Nanobody design against a Desulfovibrionaceae histidine kinase

The target was a histidine kinase from Desulfovibrionaceae, possibly just one domain of the protein. Its site was mostly helical, with nonpolar residues, chiefly leucines, set among charged and polar ones. All structures and changes in binding described here came from prediction, not measurement.

Target sequence: MIKRLLKYWRRWRDARRLERQIAPKVFVELSAELKDLARTASKVRHDEPEFQTRVTRIQKEMKQLGELAGKPEFRRLTTAKRLELRKSLLLSKAQLLESMHNAEPPTDTLQ

Starting nanobody: QVQLVESGGGLVQAGGSLRLSCTASGYSIRGMTMAWYRQAPGKERELVAAINSFDAPTYADSVKGRFTISRDNTKNTVSLQMDSLKPEDTAVYYCNADDLLEPDPDESNFWGQGTQVTVSS

Predicted starting complex, target first:
Amino acid sequence: MIKRLLKYWRRWRDARRLERQIAPKVFVELSAELKDLARTASKVRHDEPEFQTRVTRIQKEMKQLGELAGKPEFRRLTTAKRLELRKSLLLSKAQLLESMHNAEPPTDTLQ
Amino acid sequence: QVQLVESGGGLVQAGGSLRLSCTASGYSIRGMTMAWYRQAPGKERELVAAINSFDAPTYADSVKGRFTISRDNTKNTVSLQMDSLKPEDTAVYYCNADDLLEPDPDESNFWGQGTQVTVSS
């Protein structure tokens, strides 16, 4: 009996932590953050056409995701899909940050 | 109705290379997470590599540094470049597509029929 109560408490605690990680506002905030990061990456690596195509797509799709995440329909996505979406967005954020750490500074800011 | 067709499998010596390709029809892969899974005889199917709709890849630890996943949304194709192949990589490789923004499970997740990869010592 006592071990079952401790198991219920741990499950409730883990469920609360999960709910905070995948609340719709997390996706509104993360999509806005990624959109802004992609805009910055576009300025840092402005002479690369394939990269420009990629970051323009990210900006457009993040605007659309932010709008979707603000709607009730977003809650129809399962917990599993929202977790995978969050992981995907965080991975994309890390990749964009890495792509800017290896780039040369914009010359127009020094000239 | 999404159909995924894998190609590029075959027999190769250990240390060799293969390039798997998966072409989708009936649906654009542009907004989907694409993945390669593999299943060896007597084992469960396991994730090998995935690439999200923004070209960010994920790899199983066992293939990091040896395999490279890429996608070409214009050709509706995802590829897996497999280098430094080992006998342990022998399996049927399956292409998977998942639309993370589609709540209907019957319309969000699709599998190919698989392509055999055999690595001889």
């Amino acid at each position: 009996m006592i071990k079952r109560l401790l198991k219920y408490w741990r499950r409730w605690r883990d469920a609360r932590r999960l709910e905070r990680q995948i609340a719709p506002k997390v996706f509104v905030e993360l999509s806005a953050e990624l959109k802004d990061l992609a805009r910055t990456a576009s300025k840092v690596r402005h002479d690369e056409p394939e990269f420009q195509t990629r970051v323009t797509r990210i900006q457009k799709e993040m605007k659309q995701l932010g709008e979707l995440a603000g709607k009730p329909e977003f809650r129809r996505l399962t917990t599993a899909k929202r977790l995978e979406l969050r992981k995907s967005l965080l991975l994309s954020k890390a990749q964009l940050l890495e792509s800017m750490h290896n780039a040369e500074p914009p010359t127009d800011t020094l000239q | 109705q999404v159909q995924l067709v894998e190609s590029g499998g075959g027999l190769v010596q250990a240390g060799g290379s293969l390039r798997l390709s998966c072409t989708a029809s009936g649906y654009s892969i542009r907004g989907m997470t694409m993945a390669w899974y593999r299943q060896a005889p007597g084992k469960e199917r396991e994730l090998v590599a995935a690439i999200n709709s923004f070209d960010a890849p994920t790899y199983a630890d066992s293939v990091k540094g040896r395999f490279t996943i890429s996608r070409d949304n214009t050709k509706n194709t995802v590829s897996l470049q497999m280098d430094s192949l080992k006998p342990e990589d022998t399996a049927v490789y399956y292409c998977n597509a998942d639309d993370l923004l589609e709540p209907d499970p019957d319309e969000s997740n699709f599998w190919g029929q698989g392509t055999q990869v055999t690595v001889s010592s």

Residues are numbered sequentially along each chain, not by an antibody scheme. The nanobody's CDR2 loop met the target around Arg57 to Met62 and Ser88 to Gln95, while CDR3 reached Leu68, Arg76, Leu77 and Lys81 to Leu85. Every edit was made in the binder, on the current lead, which was initially the starting design.

The first mutant was Ala56Ile + Asp98Lys + Leu100Phe. Ala56 had rested on target Leu91, Asp98 had formed a salt bridge with target Lys81, and Leu100 had lain against target Glu84 and Leu85. Computed against the current lead, the result was negative for binding. No reliable pose emerged. A lysine facing Lys81 may have been repelled, or the larger side chains may have crowded the interface.

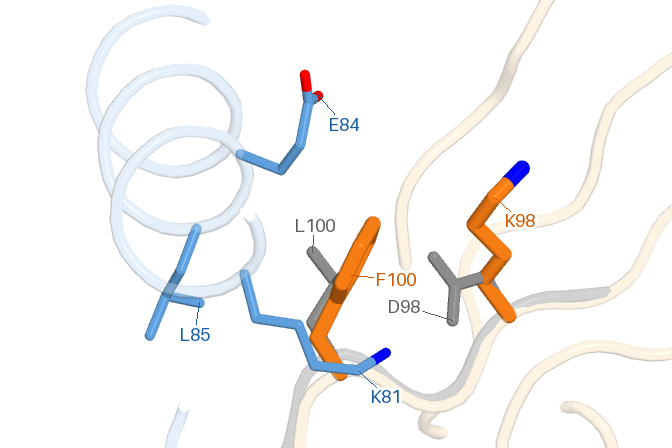
Leu100Phe and Asp98Lys overlaid on the earlier pose near target Lys81, Glu84 and Leu85, with old side chains gray, new ones orange and target residues blue. Dashes in these pictures mark polar contacts in a single prediction; the description keeps to bonds found in a majority of the models.

Asp98Asn + Glu102Gly neutralized the partner of target Lys81 and removed a glutamate that only grazed target Leu77 and Lys81. The pair was predicted to be unfavorable for binding. The model could not place it with confidence. Lost negative charge or a more flexible CDR3 might have been responsible.

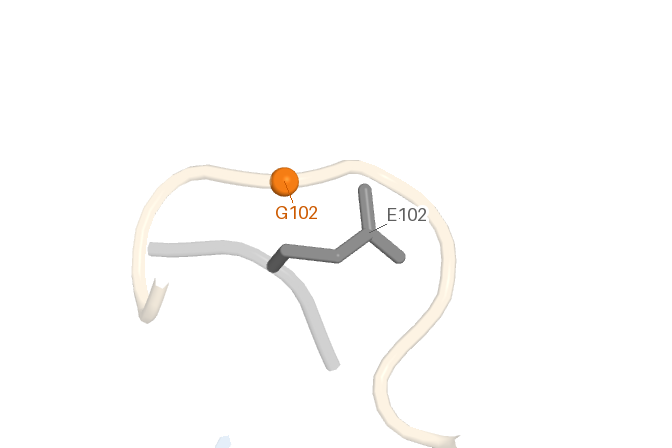
Glu102Gly overlaid on the earlier pose, with no target residue near enough to draw.

Phe54Arg + Thr58Ser replaced a ring nestled against target Ile58, Glu61, Met62 and Ser92, along with a threonine that brushed target Leu91. With these edits, the modelled interaction was undermined. The pose was uncertain, perhaps because a long, charged arginine suited the partly nonpolar pocket poorly.

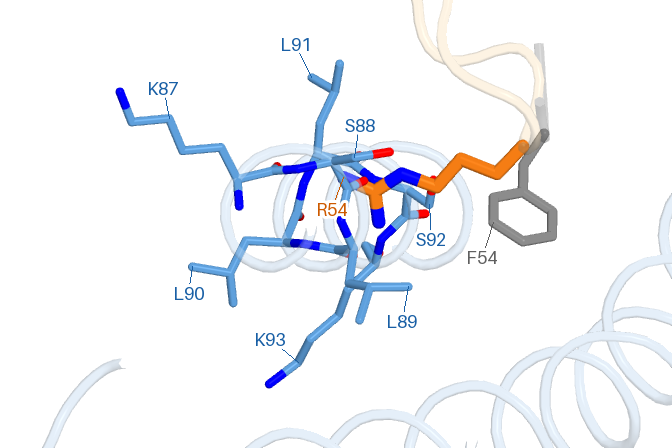
Phe54Arg overlaid on the earlier pose, with target Lys87 through Lys93.

In Asp55Tyr + Leu101Asn, the aspartate had made a salt bridge to target Arg57 and a backbone hydrogen bond to target Gln95, and the leucine had touched target Leu68 and Leu85. Prediction left the current lead as the better binder. The mutant had no dependable pose. It gave up both a charge pair and a hydrophobic contact, and either loss could have mattered.

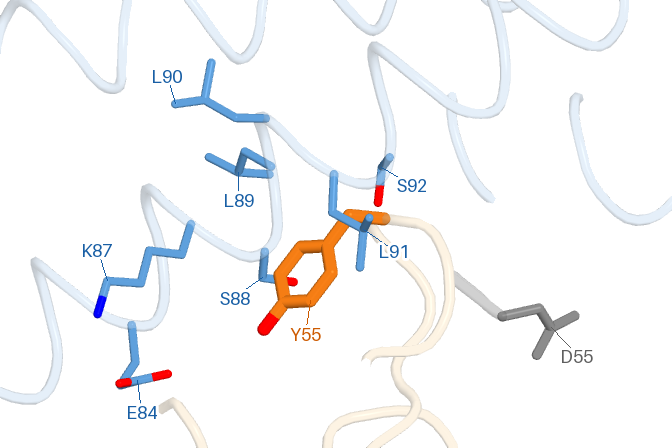
Asp55Tyr overlaid on the earlier pose, with target Glu84 and Lys87 through Ser92.

Asp98Leu + Leu100Asn changed the residues that paired with target Lys81 and covered target Glu84 and Leu85. The predicted effect on binding was unfavorable. No convincing complex was found. Putting a nonpolar group by the lysine and a polar one by Leu85 plausibly mismatched both surfaces.

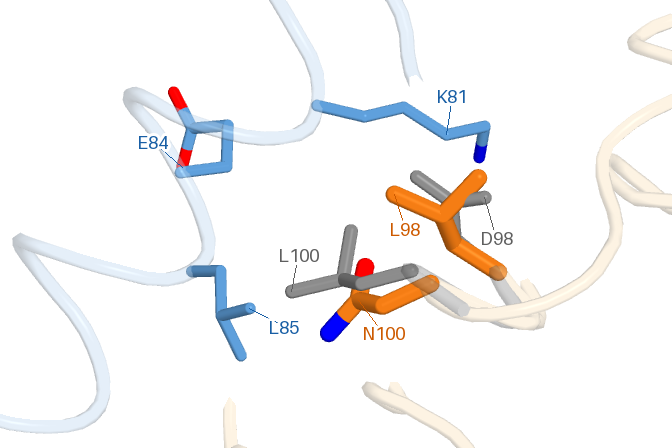
Leu100Asn and Asp98Leu overlaid on the earlier pose near target Lys81, Glu84 and Leu85.

Phe54Ala + Asp55Ser shortened the residue in the target's Ile58 and Met62 pocket and the one bridging to its Arg57. Benchmarked against the current lead, the mutant ranked lower for predicted binding. Its placement was unresolved. The smaller side chains probably left the pocket underfilled and the arginine unpaired.

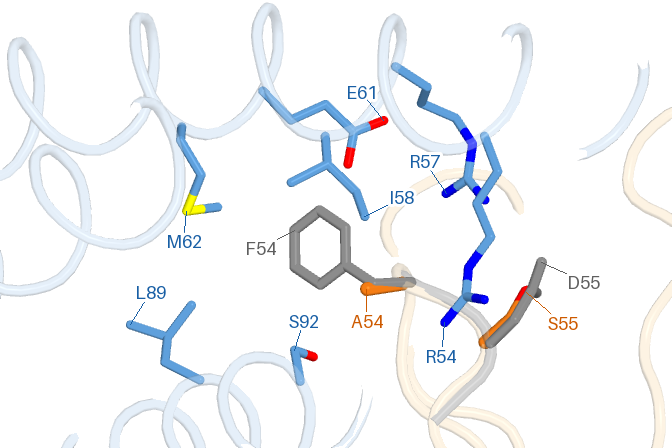
Phe54Ala and Asp55Ser overlaid on the earlier pose near target Arg57, Ile58, Glu61, Met62 and Ser92.

Phe54Gln + Pro103Val changed the same pocket ring and a CDR3 proline lying against target Arg76 and Leu77. The computed outcome was strongly positive for binding, and this mutant became the current lead. Gln54 kept contact with target Ile58, Met62 and Ser92, added hydrogen bonds to target Glu61 and Ser92, and bonded through its backbone to target Arg54, which binder Asp55 now touched as well. Val103 kept the proline's partners. Glutamine seemed to satisfy both the nonpolar and polar parts of the pocket, though the valine may have shared the credit.

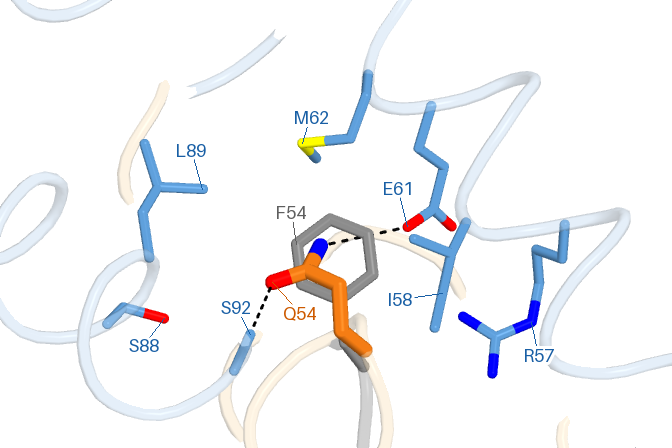
Phe54Gln among target Arg57, Ile58, Glu61, Met62 and Ser92.

Gln54Leu + Pro57Tyr + Asp98Ser altered that glutamine, a proline at the fringe of target Leu91 and Gln95, and the salt bridge to target Lys81. The set was predicted to be favorable for binding and was carried forward. Leu54 occupied the pocket without the side-chain hydrogen bonds, and Tyr57 gained a backbone hydrogen bond to target Gln95. Ser98 made no lasting contact, while the backbone bond to Lys81 passed from binder Asp99 to Glu102. The salt bridge was thus dispensable here, and replacing the rigid proline may have helped CDR2 settle.

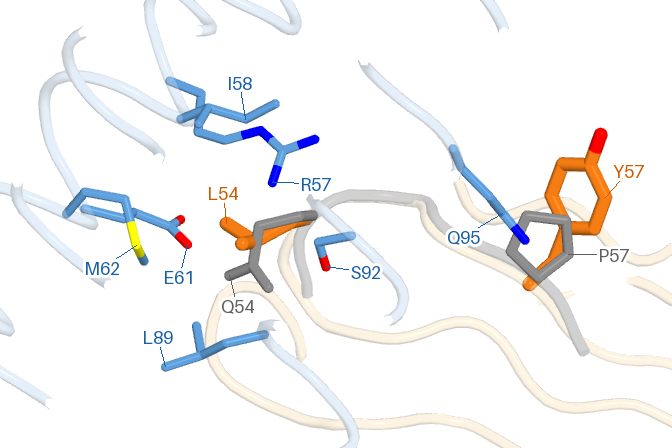
Gln54Leu and Pro57Tyr with target Ile58, Glu61, Met62, Ser92 and Gln95.

Asp55Thr + Tyr57Ser replaced the aspartate that engaged target Arg54 and Arg57 and the tyrosine bonded to target Gln95. These edits greatly weakened the predicted interaction. Thr55 hydrogen-bonded to Arg54 but lost the salt bridge, while Ser57 kept the backbone bond. The missing charge was a likely cause, although the tyrosine ring may also have counted.

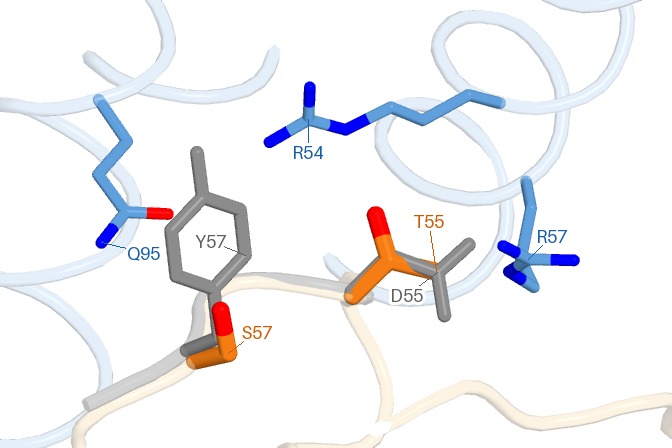
Asp55Thr and Tyr57Ser with target Arg54, Arg57 and Gln95.

Leu54Phe + Leu101Phe + Val103Pro changed the pocket residue, the leucine touching target Leu68, and the valine against target Arg76 and Leu77. The current lead was predicted to remain by far the better binder. No trustworthy pose was obtained. Two edits restored starting residues, presumably undoing earlier gains, and a ring at 101 may have been too bulky.

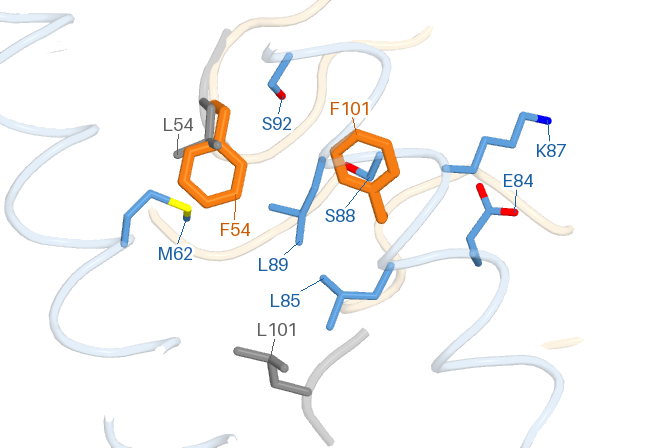
Leu54Phe and Leu101Phe overlaid on the earlier pose near target Met62, Leu85, Leu89 and Ser92.

In Tyr57Gln + Ser108Ile, the tyrosine's backbone had bonded to target Gln95 and the serine had hydrogen-bonded to target Lys81. The computed effect on binding was very unfavorable. The model settled on no clear arrangement. Isoleucine lacks the serine's hydroxyl, which might explain part of the loss.

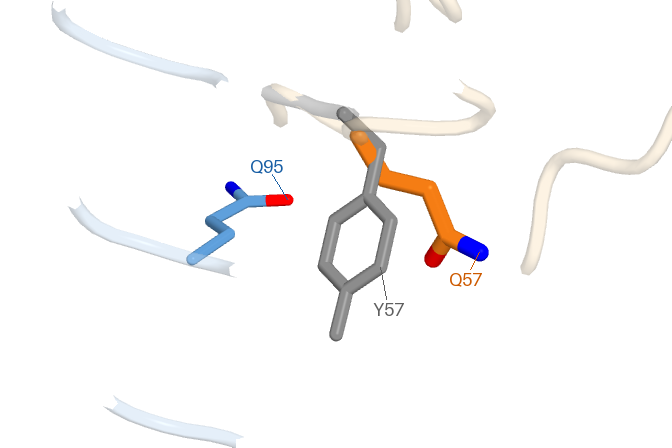
Tyr57Gln overlaid on the earlier pose beside target Gln95.

Arg30Ser + Leu54Gln changed a CDR1 arginine that skimmed target Arg57 and Glu61, together with the pocket leucine. Set against the current lead, the mutant ranked higher for predicted binding and took its place. Gln54 recovered its hydrogen bonds to target Glu61 and Ser92, binder Ser53 gained one to Glu61, and Ser30 only brushed that glutamate. The richer polar network probably helped, as might removing a positive charge near target Arg57. The result also suggested that Leu54 had not driven the earlier gain.

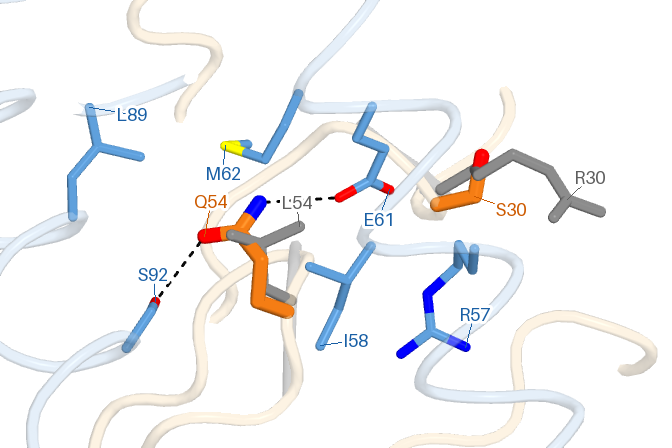
Leu54Gln and Arg30Ser with target Arg57, Ile58, Glu61, Met62 and Ser92.

Gln54Glu + Tyr57Met replaced the amide bonded to target Glu61 and Ser92 and the tyrosine beside target Gln95. Computed against the current lead, the outcome was sharply negative for binding. The pose shifted. Glu54 still touched target Ile58 and Met62 but sat close to the like-charged Glu61, and binder Ser53 lost its bond to that residue. Met57 kept the backbone bond, so repulsion at 54 was the likelier explanation.

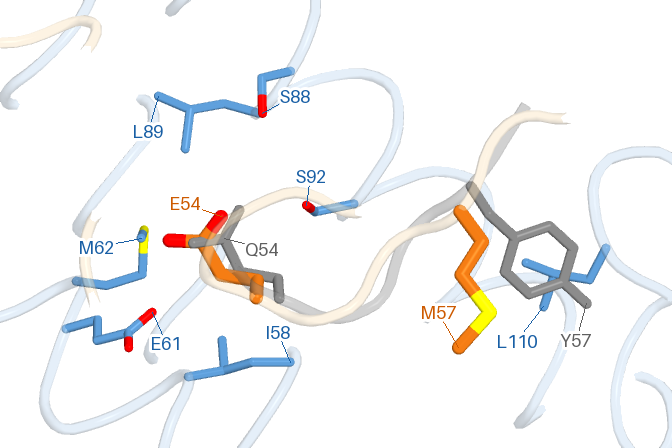
Gln54Glu and Tyr57Met with target Ile58, Glu61, Met62, Ser92 and Leu110.

Ala56Gly + Leu100Phe altered an alanine seated on target Leu91 and Ser92 and the leucine over target Glu84 and Leu85. The pair was predicted to be highly unfavorable for binding. Gly56 made only glancing contact, whereas Phe100 kept the leucine's partners. Losing the methyl group may have loosened CDR2, though a poorer fit of the ring could not be excluded.

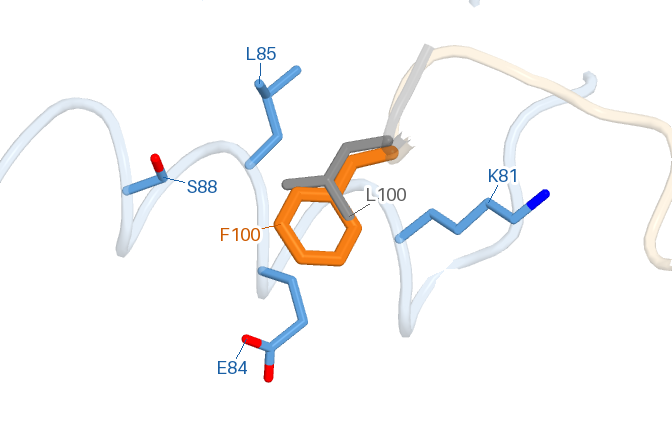
Leu100Phe with target Lys81, Glu84, Leu85 and Ser88.

Tyr57Asp + Ser108Ile changed the residues hydrogen-bonded to target Gln95 and Lys81, respectively. With this pair, the modelled interaction was severely undermined. Asp57 kept the backbone bond and added another hydrogen bond to Gln95, but Ile108 held no steady contact. The added bond apparently could not offset losing the serine hydroxyl, the tyrosine ring, or both.

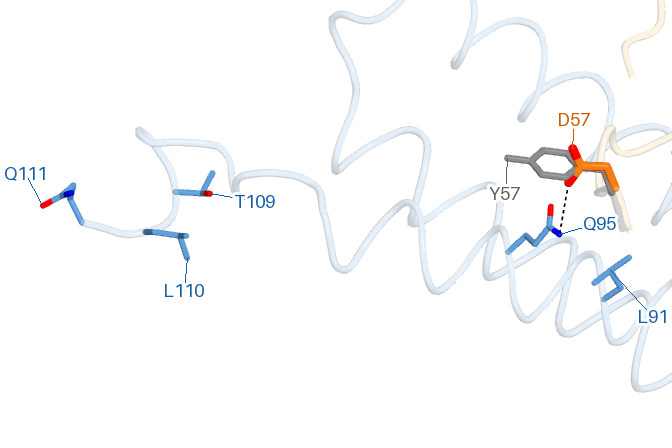
Tyr57Asp with target Leu91, Gln95 and Thr109 through Gln111.

Ser53Tyr + Tyr59Glu replaced a serine that bonded to target Glu61 and, through its backbone, to target Arg57, plus a tyrosine with no persistent target contact. The current lead was expected to bind far better than this mutant. No credible pose was produced. A large ring at 53 may have disrupted the network around Glu61, and the contacts gave no clue to the effect of Glu59.

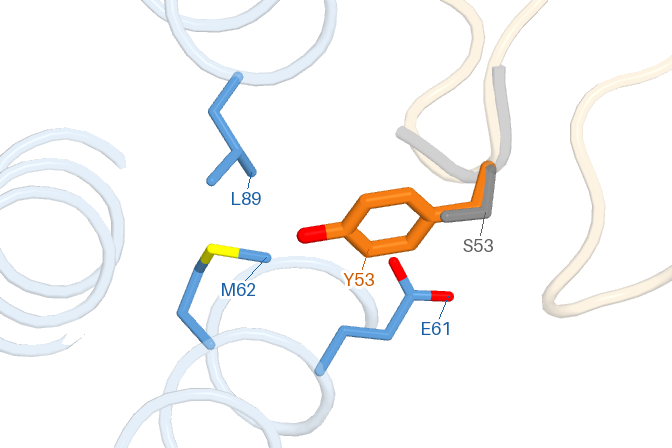
Ser53Tyr overlaid on the earlier pose near target Glu61, Met62 and Leu89.

The best design overall was the lead established by Arg30Ser + Leu54Gln. Relative to the start it carried Arg30Ser + Phe54Gln + Pro57Tyr + Asp98Ser + Pro103Val. It was predicted to bind far better than the start, with a confidently modelled interface.

Final nanobody: QVQLVESGGGLVQAGGSLRLSCTASGYSISGMTMAWYRQAPGKERELVAAINSQDAYTYADSVKGRFTISRDNTKNTVSLQMDSLKPEDTAVYYCNASDLLEVDPDESNFWGQGTQVTVSS

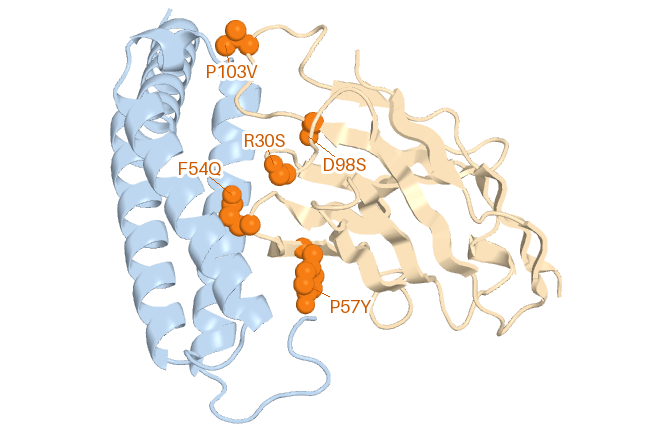
The whole final complex, with the target pale blue, the binder pale orange and side chains that differ from the start as orange spheres.

Because no edit was tested alone, the preferences at single positions remained inferences. In CDR2, the predictions favored a neutral, medium-sized residue at 54, particularly glutamine, which could lie against target Ile58 and Met62 while hydrogen-bonding to Glu61 and Ser92. Around it they favored a small hydroxyl at 53 for target Glu61, an acid at 55 for target Arg57 and alanine at 56 against target Leu91. Tyrosine was preferred at 57, although its backbone bond to target Gln95 did not explain why. Binder Asn52, never varied, hydrogen-bonded to target Ser88 and Ser92.

In CDR3, the predictions favored aliphatic side chains, with Leu100 on target Glu84 and Leu85, Leu101 on target Leu68, and Val103 on target Arg76 and Leu77. Target Lys81 was held by binder Ser108 and the Glu102 backbone, without needing a salt bridge from 98. The changes to avoid, judging by mutants with weaker predicted binding, were a charged or tiny residue at 54, loss of the acid at 55, bulk at 53, glycine or isoleucine at 56, aromatic or polar replacements at 100 and 101, and loss of the hydroxyl at 108.